Researcher: What is the target, and where does the binder sit?

Modeller: It is a DUF3828 domain-containing protein from Acinetobacter, possibly just one domain of it. The binder, a nanobody, faces a mostly helical patch of aromatic, aliphatic and polar side chains. All structures and outcomes here are computed predictions, so real binding may differ.

Researcher: The target sequence is: MIKTIYACVLFLTILAPAHAQQLSCQQDYPKIIAPDLQRLGQDLKNNDYSFMQQKTHPSLINYVGGPENYQKLLKYAQNMFAESKLEIQKVESNPPLYSYIVDQEEICFVPKTITMKVAGKTVKAPPSFMVAIRSQHSHQWTYLDGSGLQKNPKMLFILFPNFPKNVKVPF

The starting nanobody is: DVQLVESGGGVVQPGGSLRLSCVASGYTISLLDVGWYRQAPGKEREKVAHIDIFGNTYYADSAKGRFTISRDESKNTVYLQMNSLRPEDTAAYYCRAYKFSSDTIYWGQGTLVTVSS

Predicted starting complex, target first:
């Protein structure tokens, strides 16, 4: 009797700590995420994709067929930028909108605005966001660009099959 | 190997609408740059619209405001919605895919669109 009740209580207390997982995106935003987004923007201005390749979430790398294919994807993107004659002038971000735990990862939506020059005129891209992802055991963040998710929302569930369907997202 | 099959062509009166479909097999359409090209008799094949792997869309001047390209990954299909059709839109319409990982271009067999009164 008492051992069975004690075992059920111990089981419940173990589950409770697992469900009390911490969200870090708000805290990590000013010190880690915002500087990373600034560097990604500066690297794009310099035609440097090495940090982007390092900081891309593995789900996209796996989806495209591995690191070599991802390098080819970045080359494809680089050629498109070169032909467009777009010049990125400023990448700005704001504090996170929404953050969720999915499969032991925190998935965080960070507002992003890009200012560009096109044919000598300064324009702002439509409002967008960055998806920032960390393991719950790490403050190391990886990223996915949000503009692709805005155009193809089903990709969120392809990259994160267990992402909850009834939660707020910016798209 | 990627195979592309177009459908949705036909005969329509001026001002009418058609939706063309390009179904891909052998590869996910999400990783293809997919476009619609057309060729009228005695003319060179010309781009009408395309959608890149990031979902950006691009249109020829003749198509802007009338045609819409879109993608449905669940059906592995790219569409061209053609509204306000004109006699000069009469052509064979071809789906073209570019696969960045192998630097390879694939063409469909085409679907005929005729706009006449």
């Amino acid at each position: 009797m008492i051992k069975t009740i004690y075992a059920c209580v111990l089981f419940l207390t173990i589950l409770a700590p697992a469900h009390a997982q911490q969200l870090s995106c708000q805290q990590d935003y000013p010190k880690i995420i915002a500087p990373d987004l600034q560097r990604l923007g500066q690297d794009l201005k310099n035609n440097d994709y090495s940090f982007m390749q390092q900081k891309t979430h593995p789900s996209l790398i796996n989806y495209v067929g591995g690191p070599e294919n991802y390098q080819k994807l970045l080359k494809y993107a680089q050629n498109m930028f070169a032909e467009s004659k777009l010049e990125i002038q400023k990448v700005e971000s704001n504090p996170p909108l929404y953050s969720y735990i999915v499969d032991q990862e925190e998935i965080c939506f960070v507002p992003k605005t890009i200012t560009m020059k096109v044919a000598g005129k300064t324009v702002k891209a439509p409002p967008s966001f960055m998806v920032a992802i960390r393991s719950q055991h790490s403050h190391q963040w990886t990223y996915l660009d949000g503009s692709g998710l805005q155009k193809n929302p089903k990709m969120l569930f392809i990259l994160f099959p267990n992402f909850p369907k009834n939660v707020k997202v910016p798209f | 190997d990627v195979q592309l099959v177009e459908s949705g062509g036909g005969v329509v009166q001026p001002g009418g609408s058609l939706r063309l479909s390009c179904v891909a097999s052998g590869y996910t359409i999400s990783l293809l740059d997919v476009g619609w090209y057309r060729q009228a008799p005695g003319k060179e094949r010309e781009k009408v619209a395309h959608i890149d792997i990031f979902g950006n869309t691009y249109y020829a001047d003749s198509a802007k405001g009338r045609f819409t390209i879109s993608r449905d990954e669940s059906k592995n299909t790219v569409y061209l919605q053609m509204n306000s059709l004109r006699p000069e839109d009469t052509a064979a319409y071809y789906c073209r895919a570019y696969k960045f990982s192998s630097d390879t271009i694939y063409w469909g067999q085409g679907t005929l669109v005729t706009v006449s009164s």

Numbering runs sequentially along each chain, without an antibody scheme. What touches what?

Modeller: In the binder's CDR1, Ser30 and Leu31 meet target Tyr63, and Asp33 hydrogen-bonds to target Tyr76. CDR2 covers target Leu73, Tyr76, Ala77 and Met80, while CDR3 lies against target Lys72, Leu73 and Tyr76. Each candidate is compared with the best design so far, the parent sequence.

Researcher: What does D52Y do in CDR2?

Modeller: It is predicted to boost binding. Tyr52 rests against target Met80, as Asp52 does, and the backbone of binder Ile53 gains a hydrogen bond to target Tyr76. An aromatic ring probably suits the nonpolar methionine better than a carboxylate. This becomes the parent sequence.

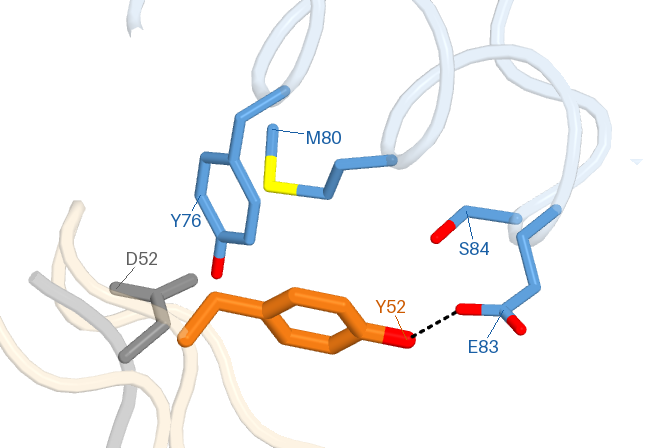
D52Y beside target Tyr76, Met80, Glu83 and Ser84, with the old side chain gray, the new one orange and target residues blue. Each close-up shows one of several predicted models, with close polar atoms joined by dashes; the text follows the consensus of the predictions, so the two can differ.

Researcher: How about S30A with Y52F?

Modeller: The pair is predicted to diminish binding and is dropped. Each replacement removes a hydroxyl. Ala30 cannot make serine's hydrogen bond to target Tyr63, and although Phe52 still meets target Met80, the Ile53 backbone bond disappears. Either replacement could be responsible.

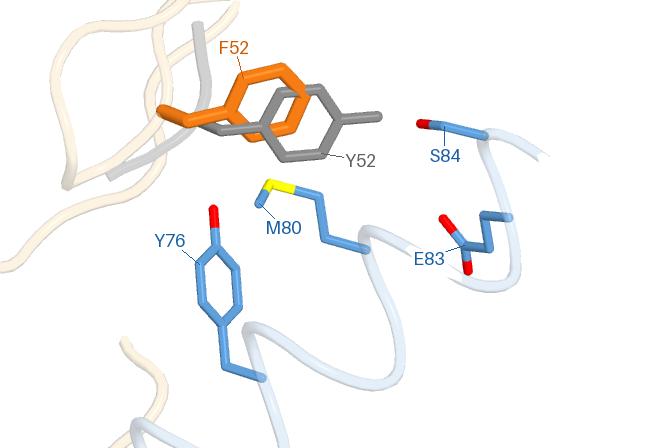
Y52F with target Tyr76, Met80, Glu83 and Ser84.

Researcher: And T28D in CDR1 with S101T in CDR3?

Modeller: Together they are predicted to boost binding, and both enter the parent sequence. Asp28 hydrogen-bonds to target Tyr63, which threonine only grazes. Thr101 keeps the backbone bond to target Lys72 and, with its extra methyl, adds contact with target Asn69. These gains plausibly outweigh binder Leu31 slipping off target Val64.

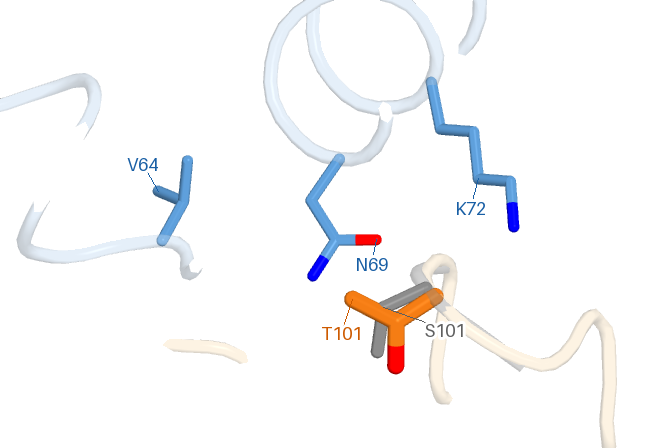
S101T with target Val64, Asn69 and Lys72.

Researcher: What happens with Y52S and I53P?

Modeller: Predicted binding is sharply diminished, and no reliable pose emerges. In the current parent sequence, Tyr52 touches target Met80 and hydrogen-bonds to target Glu83, while Ile53 meets target Leu73 and Tyr76. Serine is probably too short to substitute, and proline constrains a backbone that bonds to Tyr76. Neither is kept.

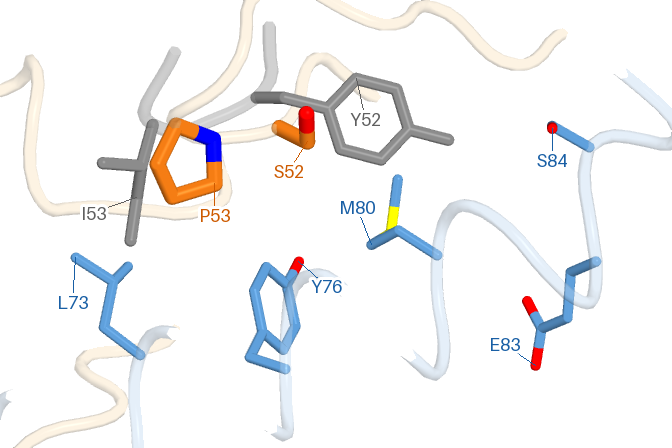
Y52S and I53P with target Leu73, Tyr76, Met80, Glu83 and Ser84.

Researcher: What about Y98A and F100Y in CDR3?

Modeller: They are predicted to diminish binding greatly and are discarded. Ala98 gives up the tyrosine's contact with target Tyr76. Tyr100 holds on to target Lys72 and Leu73 and reaches Tyr76, yet binder Asp28, Ser30 and Leu31 all lose target Tyr63. Changing CDR3 apparently unsettles CDR1 too.

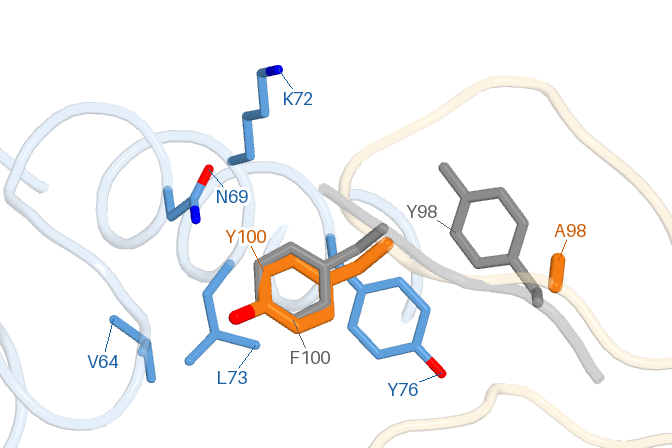
Y98A and F100Y with target Val64, Asn69, Lys72, Leu73 and Tyr76.

Researcher: And Y98D with F100P?

Modeller: The prediction is for greatly diminished binding, with no dependable placement of the nanobody. The rings lying against target Tyr76, Lys72 and Leu73 give way to a short acid and a proline, which probably cannot cover that surface. The parent sequence stays.

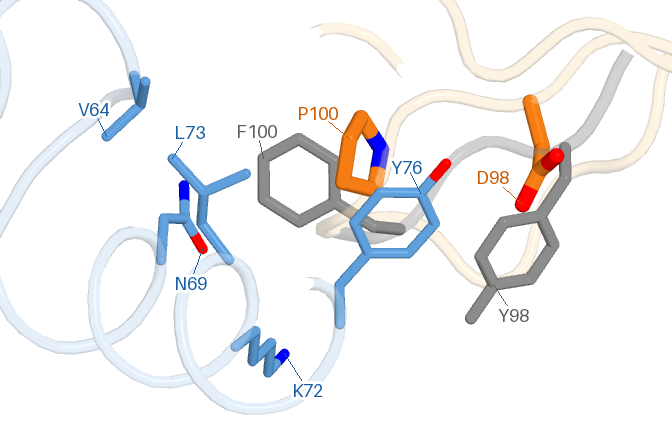
Y98D and F100P with target Val64, Asn69, Lys72, Leu73 and Tyr76.

Researcher: How do I29F in CDR1 and G55F in CDR2 fare?

Modeller: They are predicted to boost binding and join the parent sequence. Phe55 lies against target Lys151, which glycine scarcely reaches. Position 29 makes no lasting target contact either way, so any effect there is presumably indirect. Binder Ser30 switches its hydrogen bond from target Tyr63 to Asn152, binder Phe100 gains target Tyr76, and binder Ile53 loses target Leu73. The credit cannot be divided between the replacements.

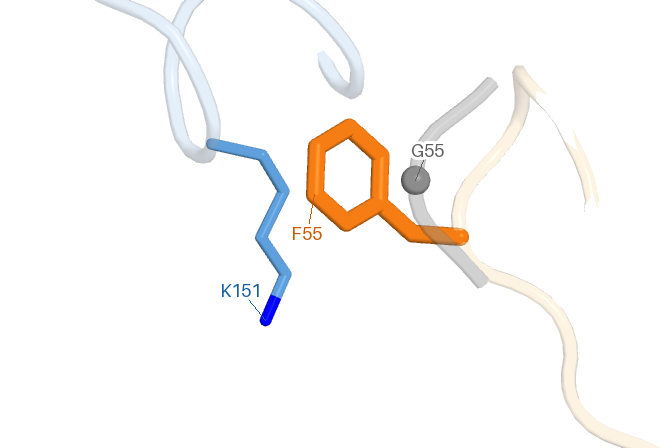
G55F with target Lys151.

Researcher: What comes of I53L with T101Q?

Modeller: Predicted binding is about unchanged, so neither is adopted. Leu53 preserves the contacts with target Tyr76, Gln101 preserves those with target Asn69 and Lys72, and binder Phe100 adds target Val64. Both positions hydrogen-bond through their backbone, which may explain the tolerance.

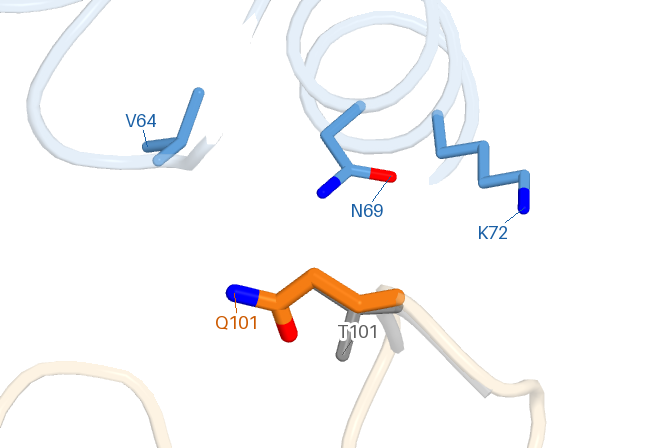
T101Q with target Val64, Asn69 and Lys72.

Researcher: And L31M alone?

Modeller: It is predicted to leave binding much the same. Methionine, similarly sized and nonpolar, covers target Tyr63 and Val64, as leucine does in the current parent sequence. Binder Ser30 trades target Asn152 for Tyr63. Leucine stays.

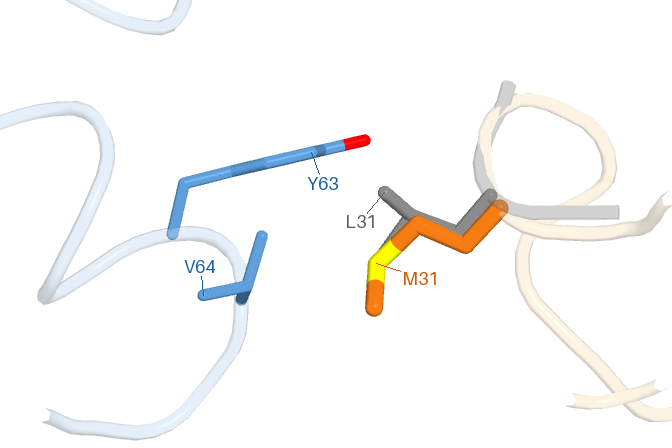
L31M with target Tyr63 and Val64.

Researcher: What do F100I and T101S do?

Modeller: This candidate is predicted to diminish binding substantially and is set aside. The pose shifts. Ile100 retains target Leu73 but loses Lys72 and Tyr76, while Ser101 only brushes target Asn69 and lacks the backbone bond to Lys72. Binder Ser30 also loses target Asn152. Since serine makes that backbone bond in the starting design, I suspect the missing ring, though this candidate does not isolate it.

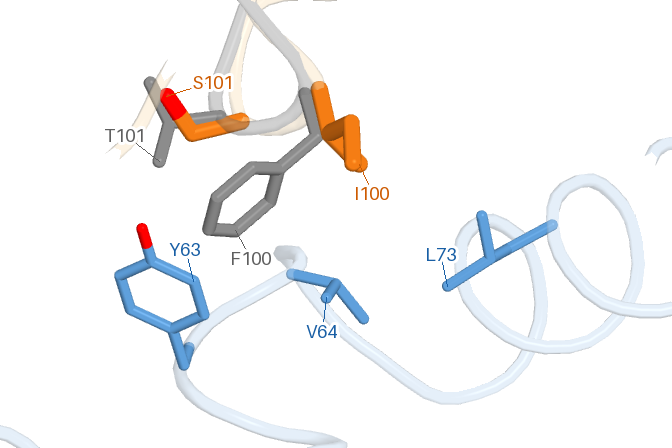
F100I and T101S with target Tyr63, Val64 and Leu73, the old binder laid onto the new pose.

Researcher: How about L31R with T101R?

Modeller: Binding is predicted to diminish steeply, and the complex has no trustworthy pose. Arg31 would bring a charge to where leucine covers target Tyr63 and Val64, and Arg101 might be repelled by target Lys72. Both are left out.

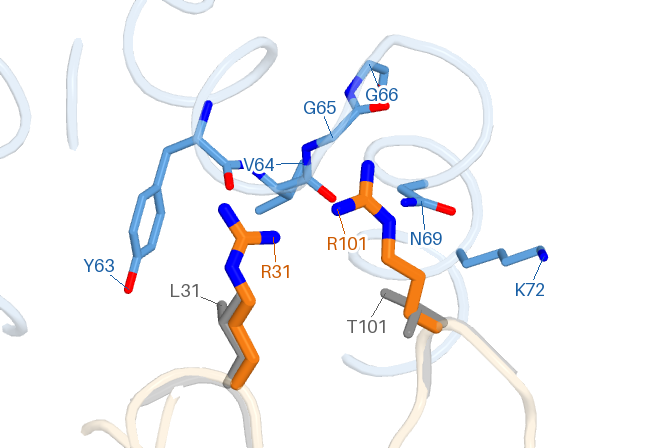
L31R and T101R with target Tyr63, Val64, Gly65, Gly66, Asn69 and Lys72, the variant laid onto the earlier design's pose.

Researcher: What about I53V and F54W in CDR2?

Modeller: They are predicted to diminish binding and are not retained. Val53 keeps the contacts with target Tyr76, Trp54 still meets target Leu73, Tyr76, Ala77 and Met80, and binder Ser30 swaps target Asn152 for Tyr63. The contacts do not explain the decline, though the larger indole may fit less well.

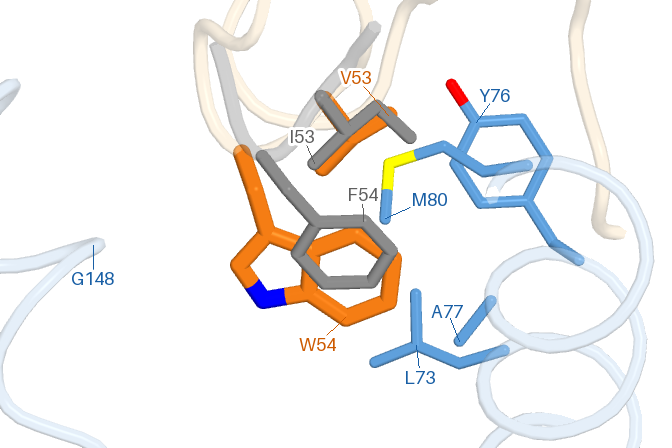
I53V and F54W with target Leu73, Tyr76, Ala77, Met80 and Gly148.

Researcher: And S30I with F55S?

Modeller: Little change in binding is predicted, so the parent sequence stands. Ile30 exchanges serine's hydrogen bond to target Asn152 for nonpolar contact with it, and Ser55 still touches target Lys151. Both positions seem permissive, unless the effects cancel.

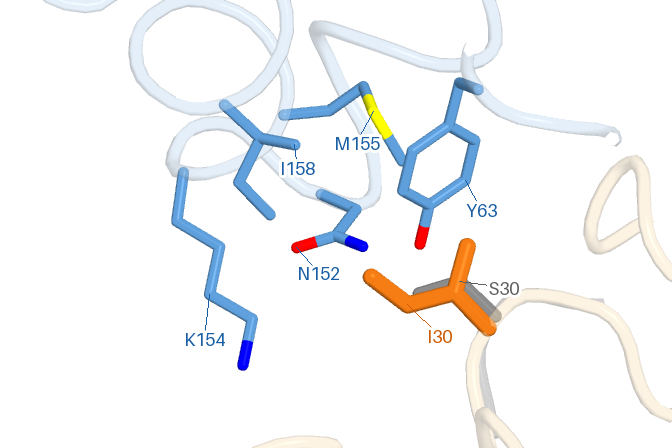
S30I with target Tyr63, Asn152, Lys154, Met155 and Ile158.

Researcher: What does D33N do in CDR1?

Modeller: This replacement is predicted to diminish binding drastically, leaving no credible pose. Asp33 sits against target Tyr76 and hydrogen-bonds to it. Asparagine is nearly the same shape but neutral, and a weaker acceptor, so the carboxylate itself appears to matter. Aspartate remains.

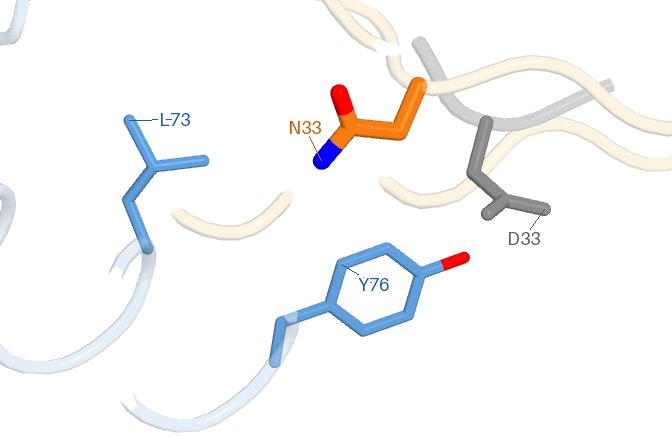
D33N with target Leu73 and Tyr76.

Researcher: And F55Y?

Modeller: Binding is predicted to hold about level. Either ring lies against target Lys151, and the added hydroxyl finds no new partner on the target. Phenylalanine is retained.

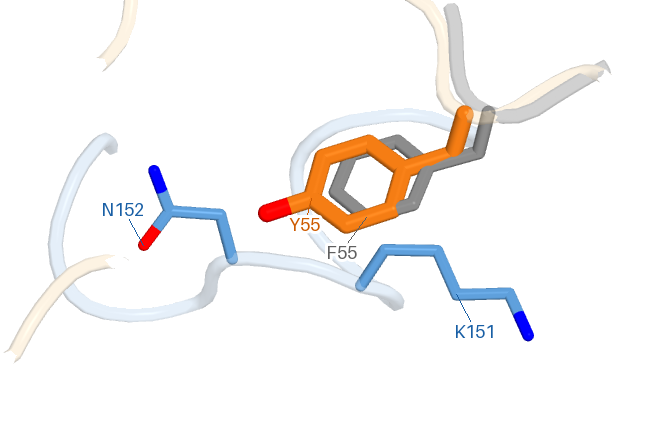
F55Y with target Lys151 and Asn152.

Researcher: How does L31G with F54W fare?

Modeller: It is predicted to diminish binding severely and is passed over. Gly31, lacking a side chain, loses target Tyr63 and Val64, while Trp54 keeps phenylalanine's partners. Binder Asp28, Ser30 and Phe55 lose target Tyr63, Asn152 and Lys151 respectively, and a new salt bridge from binder Lys47 to target Glu83 does not compensate. The drop exceeds that with I53V and F54W, suggesting glycine contributes.

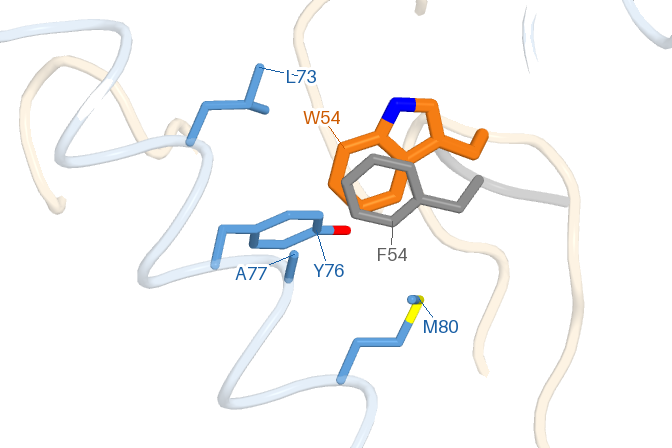
F54W with target Leu73, Tyr76, Ala77 and Met80.

Researcher: What about L31F with F100S?

Modeller: Predicted binding is heavily diminished, with no convincing pose, so neither is kept. Serine removes the ring spanning target Lys72, Leu73 and Tyr76, and Phe31 may crowd target Tyr63 and Val64 where leucine fits. Their separate effects are unknown.

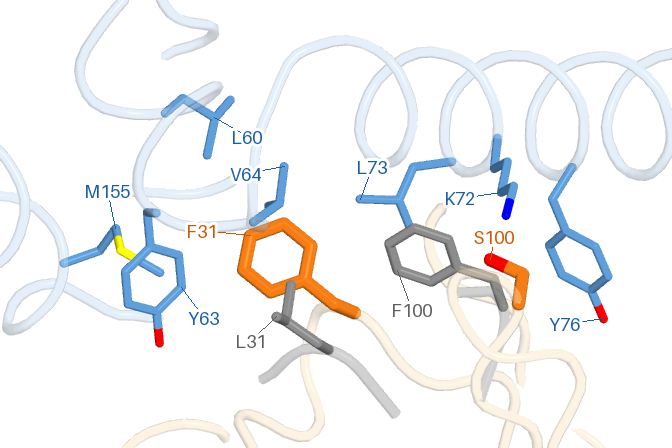
L31F and F100S with target Leu60, Tyr63, Val64, Lys72, Leu73, Tyr76 and Met155.

Researcher: Which design is best overall?

Modeller: The one carrying T28D, I29F, D52Y, G55F and S101T. It is predicted to bind far better than the starting nanobody, with a confidently modelled interface.

Its sequence is: DVQLVESGGGVVQPGGSLRLSCVASGYDFSLLDVGWYRQAPGKEREKVAHIYIFFNTYYADSAKGRFTISRDESKNTVYLQMNSLRPEDTAAYYCRAYKFTSDTIYWGQGTLVTVSS

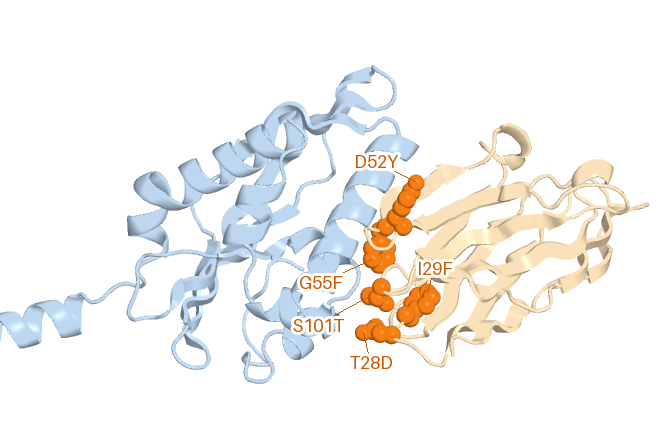
The whole final complex, with the target pale blue, the binder pale orange and side chains that differ from the start as orange spheres.

Researcher: What does this target want from a binder?

Modeller: The predictions favor surrounding target Tyr76, with a carboxylate at binder position 33, a backbone hydrogen bond from 53, and aromatic rings at 52, 54, 98 and 100. Tyr52 also reaches target Met80 and Glu83, while Phe54 and Phe100 cover target Leu73. Near target Tyr63, they favor Asp28 and leucine or methionine at 31. At 101, threonine or glutamine touches target Asn69 while the backbone bonds to Lys72. Binder positions 30 and 55 look more forgiving.

The clearest thing to avoid is neutralizing Asp33. On evidence from paired replacements, the predictions also disfavor removing the rings at 52, 98 or 100, enlarging Phe54, and introducing proline at 53, arginine at 101, or glycine, arginine or phenylalanine at 31.